# Shaping a nanobody against a mycobacterial antitoxin

The target is a type II toxin-antitoxin system prevent-host-death family antitoxin from Mycobacteriaceae.

Target sequence: MHISVTTIGIGQLRSDTRCYLDRAESGEVFEVLRRGKPVARLRKVDHSQHVHGNKVSLADLRACAGRLLGRVAAGETITIEHHGRPVAALQPWALPERVEPSRIQAGYGHTAVS

Starting nanobody, numbered sequentially along the chain: QVQLQESGGGLVQPGGSLRLSCAASGSLSSMSIVGWYRQAPGKQRELVAAINSNGITFYADSVKGRFTISRDNAKNTVYLQMNSLKPEDTAVYYCTAYDVLTNRGYWGQGTQVTVSS

A model of the two together, with the target as the first chain:
């Protein structure tokens, strides 16, 4: 099976948090809905991009999902830890605000002045 | 490699309309999201609208009811219809894309939209 994007609600994420984190850690990608609208994407951690990001525990996510998703919808990426290790990230659904500067600048620089 | 090319910007009176286009070249996957950020001088950039491959949309509160994002799969192009334009909509508008399969983002060069008398 190729990677597919599975849609889940905030209630599903809250109720089965560990299950979805385990599936995300294994490579599954989820779009998280709030009142029928996508607000976040849950996927496994990209160690090259989130070493300096905000971190929360699985317990924090379960307890505070609504507030955390509000921060993500506003553009923040949050790293989720399980047993002290990063396993997944919540990123903004629409477009990640934090596109790596080297990719943007390298692409911009490679486009040449014209 | 993916390139994004914006068009349709310009000068328009308050209350007027513009239609921005974003043509994608290269290999965006079927799991991509395409949309628009805007940035005015001295302001933080703002996600304006986005649309995924299934037609699900996002709009910033500041543009809801006035802007409509759509895509034309035959032309590999995404449009932003901007109606009832206000001076505060003045900004450079950047087409952006995010390819969910590769976890890669892309940006266009931007097109200026100016709303003034």
């Amino acid at each position: 099976m190729h990677i597919s994007v599975t849609t889940i609600g905030i209630g599903q994420l809250r109720s089965d948090t560990r299950c979805y984190l385990d599936r995300a850690e294994s490579g599954e990608v989820f779009e998280v809905l709030r009142r029928g609208k996508p607000v976040a994407r849950l996927r496994k951690v990209d160690h090259s991009q989130h070493v300096h990001g905000n971190k929360v525990s699985l317990a924090d996510l379960r307890a505070c999902a609504g507030r955390l998703l509000g921060r993500v919808a506003a553009g923040e990426t949050i790293t989720i830890e399980h047993h002290g290790r990063p396993v997944a990230a919540l990123q903004p659904w629409a477009l990640p605000e934090r596109v790596e500067p080297s990719r943007i600048q390298a692409g911009y620089g490679h486009t040449a002045v014209s | 490699q993916v390139q994004l090319q914006e068009s349709g910007g310009g000068l328009v009176q308050p209350g007027g309309s513009l239609r921005l286009s974003c043509a994608a070249s290269g290999s965006l996957s079927s799991m991509s999201i395409v949309g628009w950020y805007r940035q005015a001088p001295g302001k933080q950039r703002e996600l304006v609208a986005a649309i995924n491959s299934n037609g699900i949309t996002f709009y910033a509160d500041s543009v809801k009811g006035r802007f409509t994002i759509s895509r034309d799969n035959a032309k590999n192009t995404v449009y932003l219809q901007m109606n009832s334009l206000k001076p505060e909509d003045t900004a450079v508008y950047y087409c952006t894309a995010y390819d969910v399969l590769t976890n890669r983002g892309y940006w266009g060069q931007g097109t200026q939209v100016t709303v003034s008398s």

All structures and effects on binding described here are computed estimates, untested by experiment.

## The binder's loops around target R41 and W93

The first mutant combines S53F, T96G and Y98F. Following these substitutions, the target is predicted to be bound better than by the starting design. In CDR2, binder S53 has no stable partner, whereas F53 lays its ring against target V5, a natural hydrophobic pairing. In CDR3, position 96 only grazes target L95 either way. Removing the hydroxyl of binder Y98 costs hydrogen bonds to target R43 and Q91, but F98 still rests against target R41, Q91 and L95. The binder also moves, letting its N103 hydrogen-bond to target R43 and its W107 meet target L95. No substitution can be credited alone. All are kept in the reference, the best design so far, on which the next mutant is built.

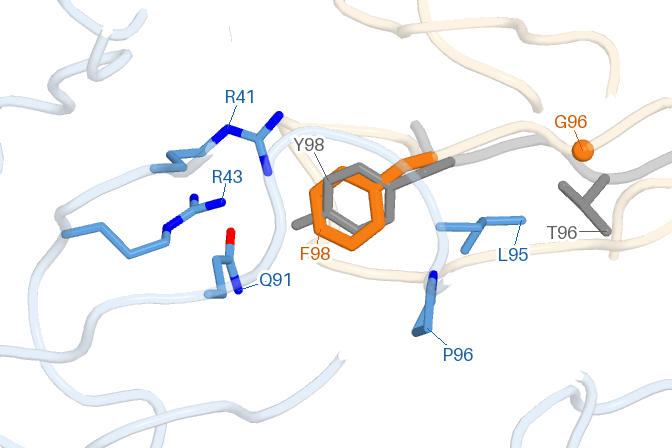
Y98F and T96G near target R41, R43, Q91 and L95, with old side chains gray, new ones orange and target residues blue. In every panel, a dashed line is a polar contact in that particular model; some don't hold up in repeat predictions, and the text doesn't count them.

Carrying I33L and N52T, the binder is expected to attach less firmly than the reference. Leucine at CDR1 position 33 still lies against target W93. In CDR2, however, N52 hydrogen-bonds to target E31 and leans on W93, while T52 only brushes them. The binder shifts, and its F58 also leaves W93. Threonine may be too short to replace the amide, though I33L could share the blame. Neither is kept.

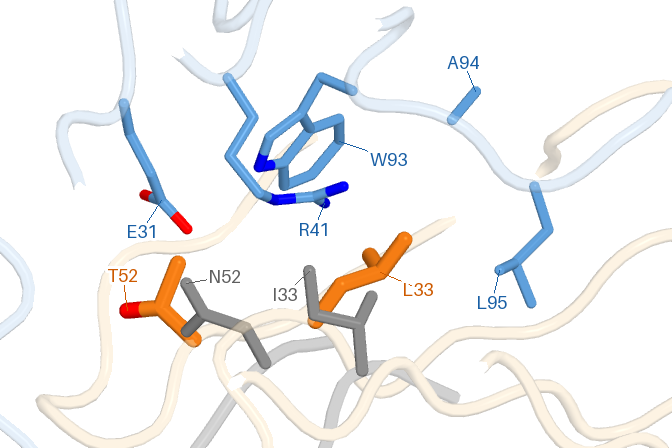
I33L and N52T beside target E31, R41 and W93.

For M31L, I33Y and F98T together, the computed call is far worse. In the reference, these binder positions cover target I3, W93 and the R41/Q91/L95 patch, respectively. The mutant cannot be placed reliably, so its contacts are unknown. Tyrosine may crowd W93, and a small threonine may leave bare the patch that the ring covered. The reference stands.

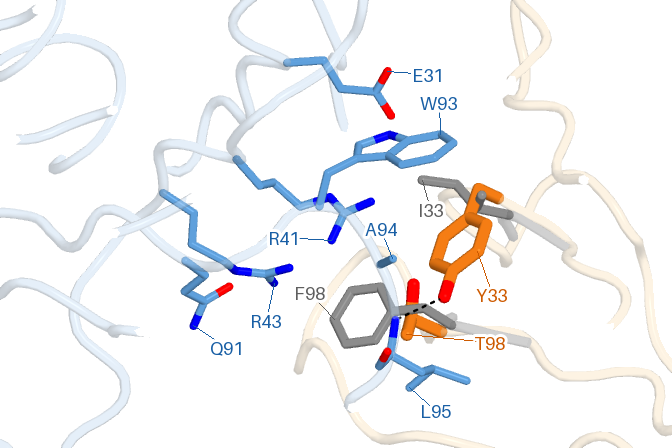
I33Y and F98T with target R41, Q91, W93 and L95.

Following I56Y, in CDR2, the target is predicted to be bound better than by the reference. Binder I56 only skims target T7, E31, P38 and W93, whereas Y56 settles against P38 and W93. Aromatic rings pair well with both proline and tryptophan, and the longer side chain plausibly closes a gap. The gain comes even though the binder moves and loses a salt bridge between its D61 and target K37. I56Y joins the reference.

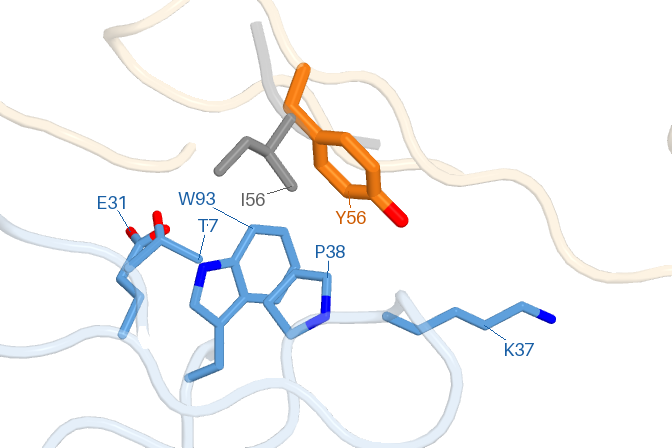
I56Y among target T7, E31, K37, P38 and W93.

Carrying I33E and R104L, the binder is expected to attach far less firmly, and no dependable complex emerges. Binder I33 lies on target W93, where a glutamate would probably pay heavily for shedding water. Binder R104, in CDR3, has only glancing contact with target Q49 and Y108, but losing its charge may matter too. Both substitutions are dropped.

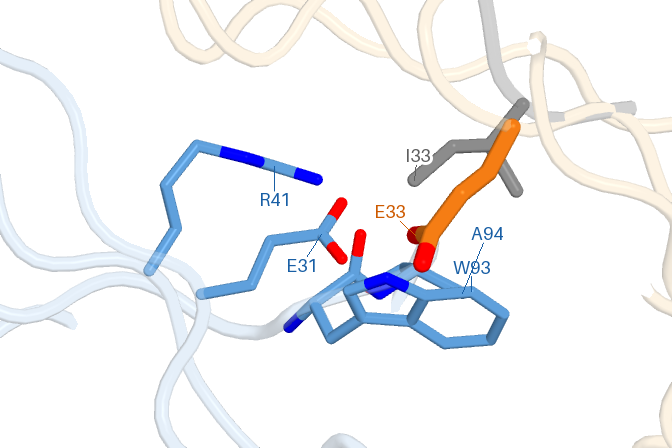
I33E laid onto the reference pose, near target E31, R41, W93 and A94.

## The margins of CDR1 and CDR2

For S32T, the predicted call is far worse. Neither serine nor threonine at this CDR1 position holds a lasting contact with the target, although the binder changes its seating. The contacts do not explain the loss. Perhaps the added methyl group disturbs the shape of the loop. S32 stays.

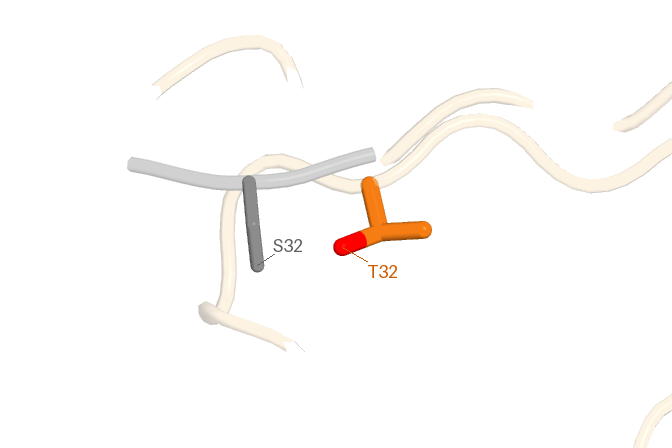
S32T, with no target residue close enough to be drawn.

Following G55D, the target is expected to be bound far worse, with no trustworthy placement of the binder. G55, in CDR2, has no regular target partner, so again the contacts offer no answer. Glycine permits backbone angles that most residues resist, and the turn between binder F53 and Y56 may need that freedom. G55 is retained.

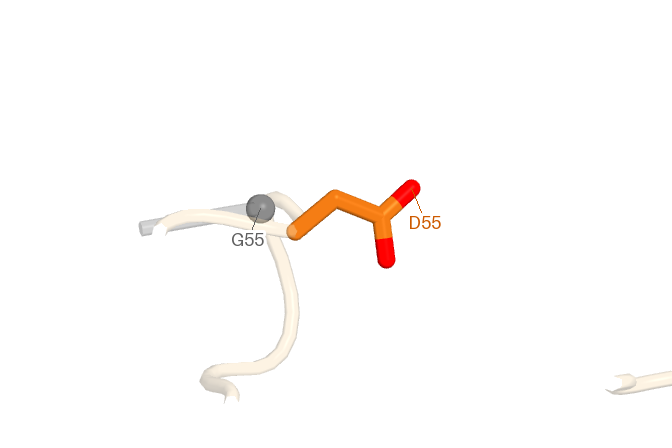
G55D laid onto the reference pose, with no target residue near enough to show.

## CDR3, target R43 and the target's N-terminus

Carrying L101I and N103G, the binder is predicted to attach far less firmly. In the reference, binder L101 nestles against target M1 and I3, while binder N103 lies along target R43 and hydrogen-bonds to R43, D46 and Q91. The mutant's position is too uncertain to read. Glycine cannot supply side-chain hydrogen bonds, which makes N103G a likely cause, but the altered branching at 101 may contribute. Neither carries forward.

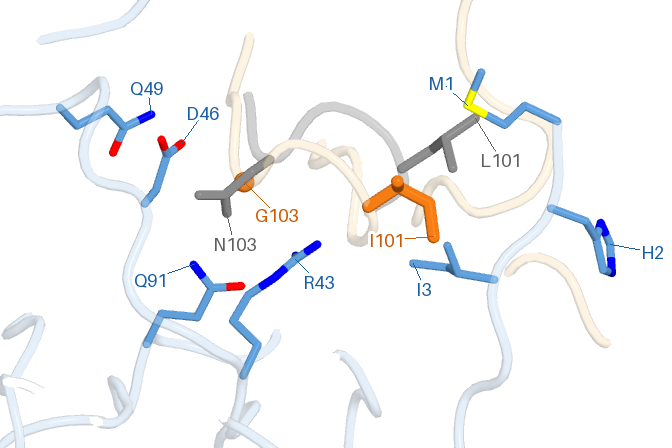
N103G and L101I laid onto the reference pose, with target M1, I3, R43, D46 and Q91.

For Y56I, F98Y and L101Y, the computed call is worse. Isoleucine at 56 keeps target P38 but gives up W93. Tyrosine at 98 gains hydrogen bonds to target R41 and R43 but leaves L95, and tyrosine at 101 keeps target I3 without M1. Meanwhile, binder N103 loses its hydrogen bond to R43, and binder V100 trades R41 for target V29. The new hydrogen bonds apparently fail to repay what is lost, and the reference is unchanged.

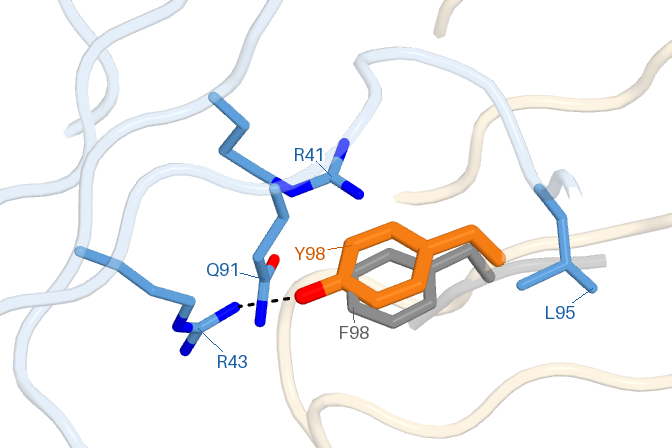
F98Y beside target R41, R43, Q91 and L95.

Following R104F, the target is predicted to be bound far worse, and the complex cannot be modelled with confidence. The faint contacts of binder R104 with target Q49 and Y108 hardly account for this. Since the mutant containing R104L also fares badly, the position may need a charged, water-loving side chain. R104 stays.

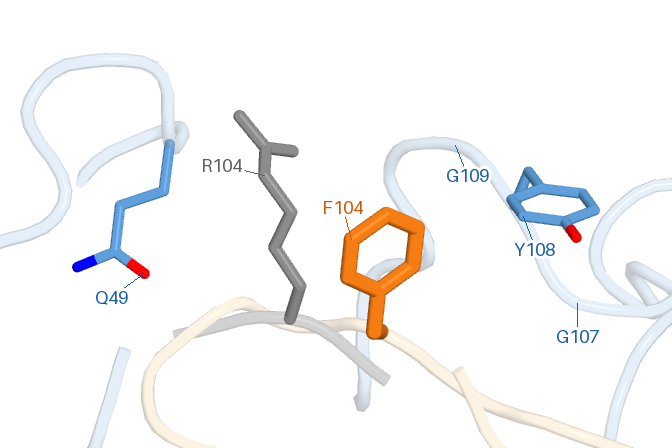
R104F near target Q49, G107, Y108 and G109.

Carrying M31L, V100L and L101R, the binder is expected to attach far less firmly. In the reference, binder M31 meets target H2 and I3, and binder L101 meets M1 and I3. Binder V100 rests on target R41 while its backbone hydrogen-bonds to R43. With no reliable structure for the mutant, we can only infer that arginine suits the greasy N-terminal patch poorly, or that a larger residue at 100 displaces the backbone. All are discarded.

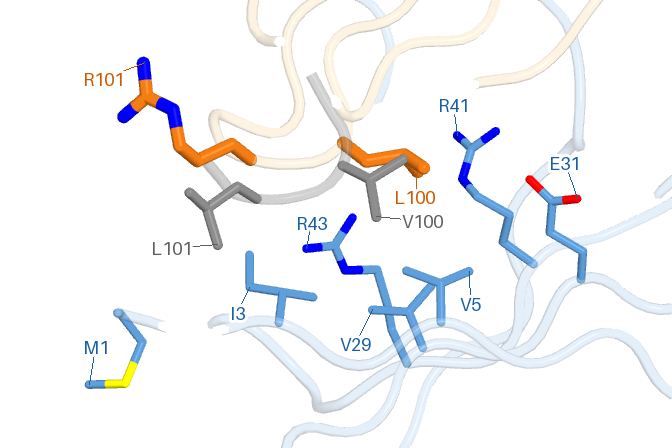
V100L and L101R with target M1, I3, V5, R41 and R43.

For V34S with L101M, the predicted call is better. In CDR1, V34 has no consistent target contact, whereas S34 sits against target W93. Binder M101, flexible and still hydrophobic, keeps target I3 but releases M1. The wider change is a repositioning that gives CDR2 new hydrogen bonds: binder N52 to target T7, the binder F53 backbone to target E31, and binder N54 to the backbone of target V5. In exchange, binder I33 leaves W93, and binder Y56 leaves both W93 and target P38. A closer polar fit to the target's strands may explain the gain, though neither substitution is tested alone. Both enter the reference.

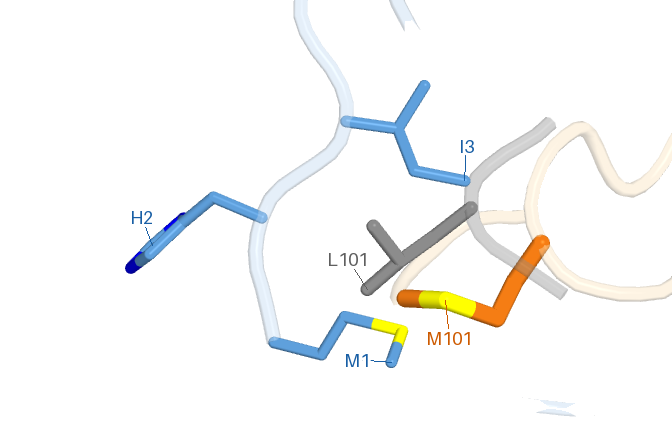
L101M beside target M1, H2 and I3.

Following N103Y, the target is expected to be bound far worse than by this new reference. Binder N103 lies against target R43 and hydrogen-bonds to R43 and Q91, while the mutant finds no convincing placement. A compact amide can both donate and accept hydrogen bonds at close range. Tyrosine is probably too long to do so here, just as glycine has no side chain to offer. N103 is retained.

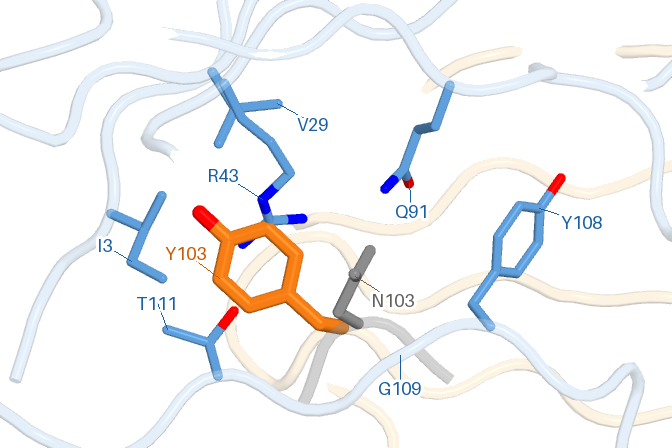
N103Y laid onto the reference pose, near target R43, Q91 and Y108.

## Target W93 and the stretch toward Q105

Carrying I33S, G96T and M101A, the binder is predicted to attach less firmly. Binder I33 now lacks a stable partner, whereas S33 hydrogen-bonds to target E31 and touches W93. Position 96 stays marginal, grazing target W93 and A94 instead of L95, and the short A101 scarcely reaches target I3. As the binder moves, its M31 gains I3 and its L47 gains target K37 and P38. However, binder S34 loses W93, and binder Y37 and N52 lose their hydrogen bonds to the L95 backbone and E31, respectively. These losses seem to outweigh the gains, and the reference stands.

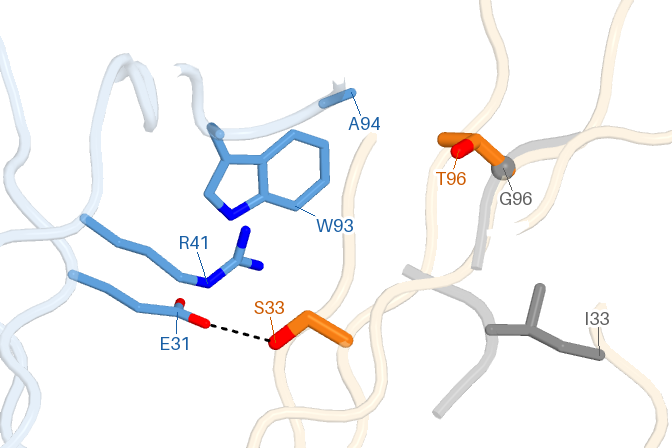
I33S and G96T near target E31, R41, W93 and A94, with the old binder laid onto the new pose.

For R104K, the computed call is essentially no difference. Binder R104 now just brushes target Q105, and K104, in a shifted complex, has no persistent contact. Set beside the phenylalanine and leucine mutants, this suggests that positive charge or polarity matters more here than any particular partner. The reference keeps arginine.

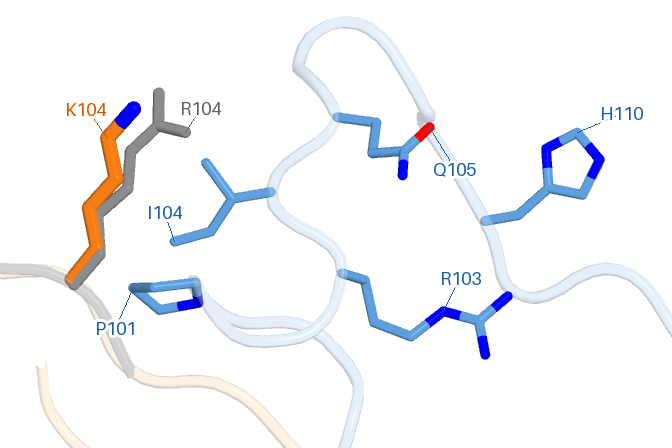
R104K near target P101, R103, I104, Q105 and H110.

Following N54H, A97T and Y106F, the target is predicted to be bound far worse, with no credible arrangement of the complex. In the reference, binder N54 hydrogen-bonds to the backbone of target V5 and T7 and to the T7 side chain, a geometry that histidine may not reproduce. In CDR3, A97 lightly touches target L95 and Y106 rests on target Q105, so added bulk or a lost hydroxyl could also matter. None is kept.

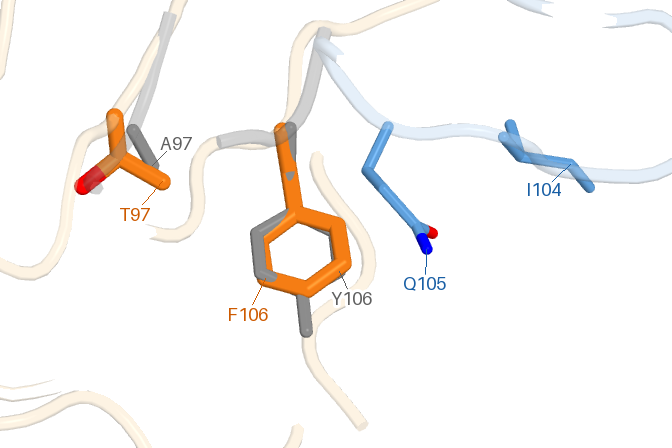
Y106F and A97T laid onto the reference pose, with target I104 and Q105.

## The interface as a whole

The best design carries V34S, S53F, I56Y, T96G, Y98F and L101M. It is predicted to bind far better than the starting nanobody, and its interface is modelled with confidence.

Final sequence: QVQLQESGGGLVQPGGSLRLSCAASGSLSSMSISGWYRQAPGKQRELVAAINFNGYTFYADSVKGRFTISRDNAKNTVYLQMNSLKPEDTAVYYCGAFDVMTNRGYWGQGTQVTVSS

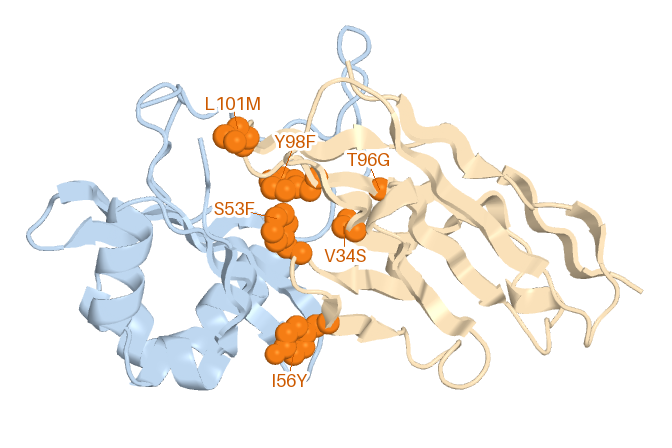
The whole final complex, with the target pale blue, the binder pale orange and side chains that differ from the start as orange spheres.

The predictions favor hydrophobic cover for target I3 and V5, supplied by binder F53, V100 and M101. Beside this patch they favor compact amides: binder N52 bonding to target T7 and E31, N54 to the strand at V5 and T7, and N103 to target R43 and Q91. Of these, only N103 is supported by a substitution made alone.

Aromatic rings suit the neighboring surfaces, with binder F98 on target R41, Y56 now on target T7 and L33, F58 on target K37 and P38, and Y106 on target Q105. Target W93 is met by the small binder residues S34, A50 and N52. The framework contributes too, as binder Y37 and W107 hold target L95 and binder R45 lies against target E97.

The predictions argue against tyrosine at binder position 103 and a hydrophobic residue at 104, where arginine and lysine serve about equally. More tentatively, since the evidence comes from combined substitutions, they discourage replacing I33, removing the ring at 98, or making 101 tiny or charged. They also favor leaving binder S32 and G55 alone, since even residues with no lasting target contact can be costly to change.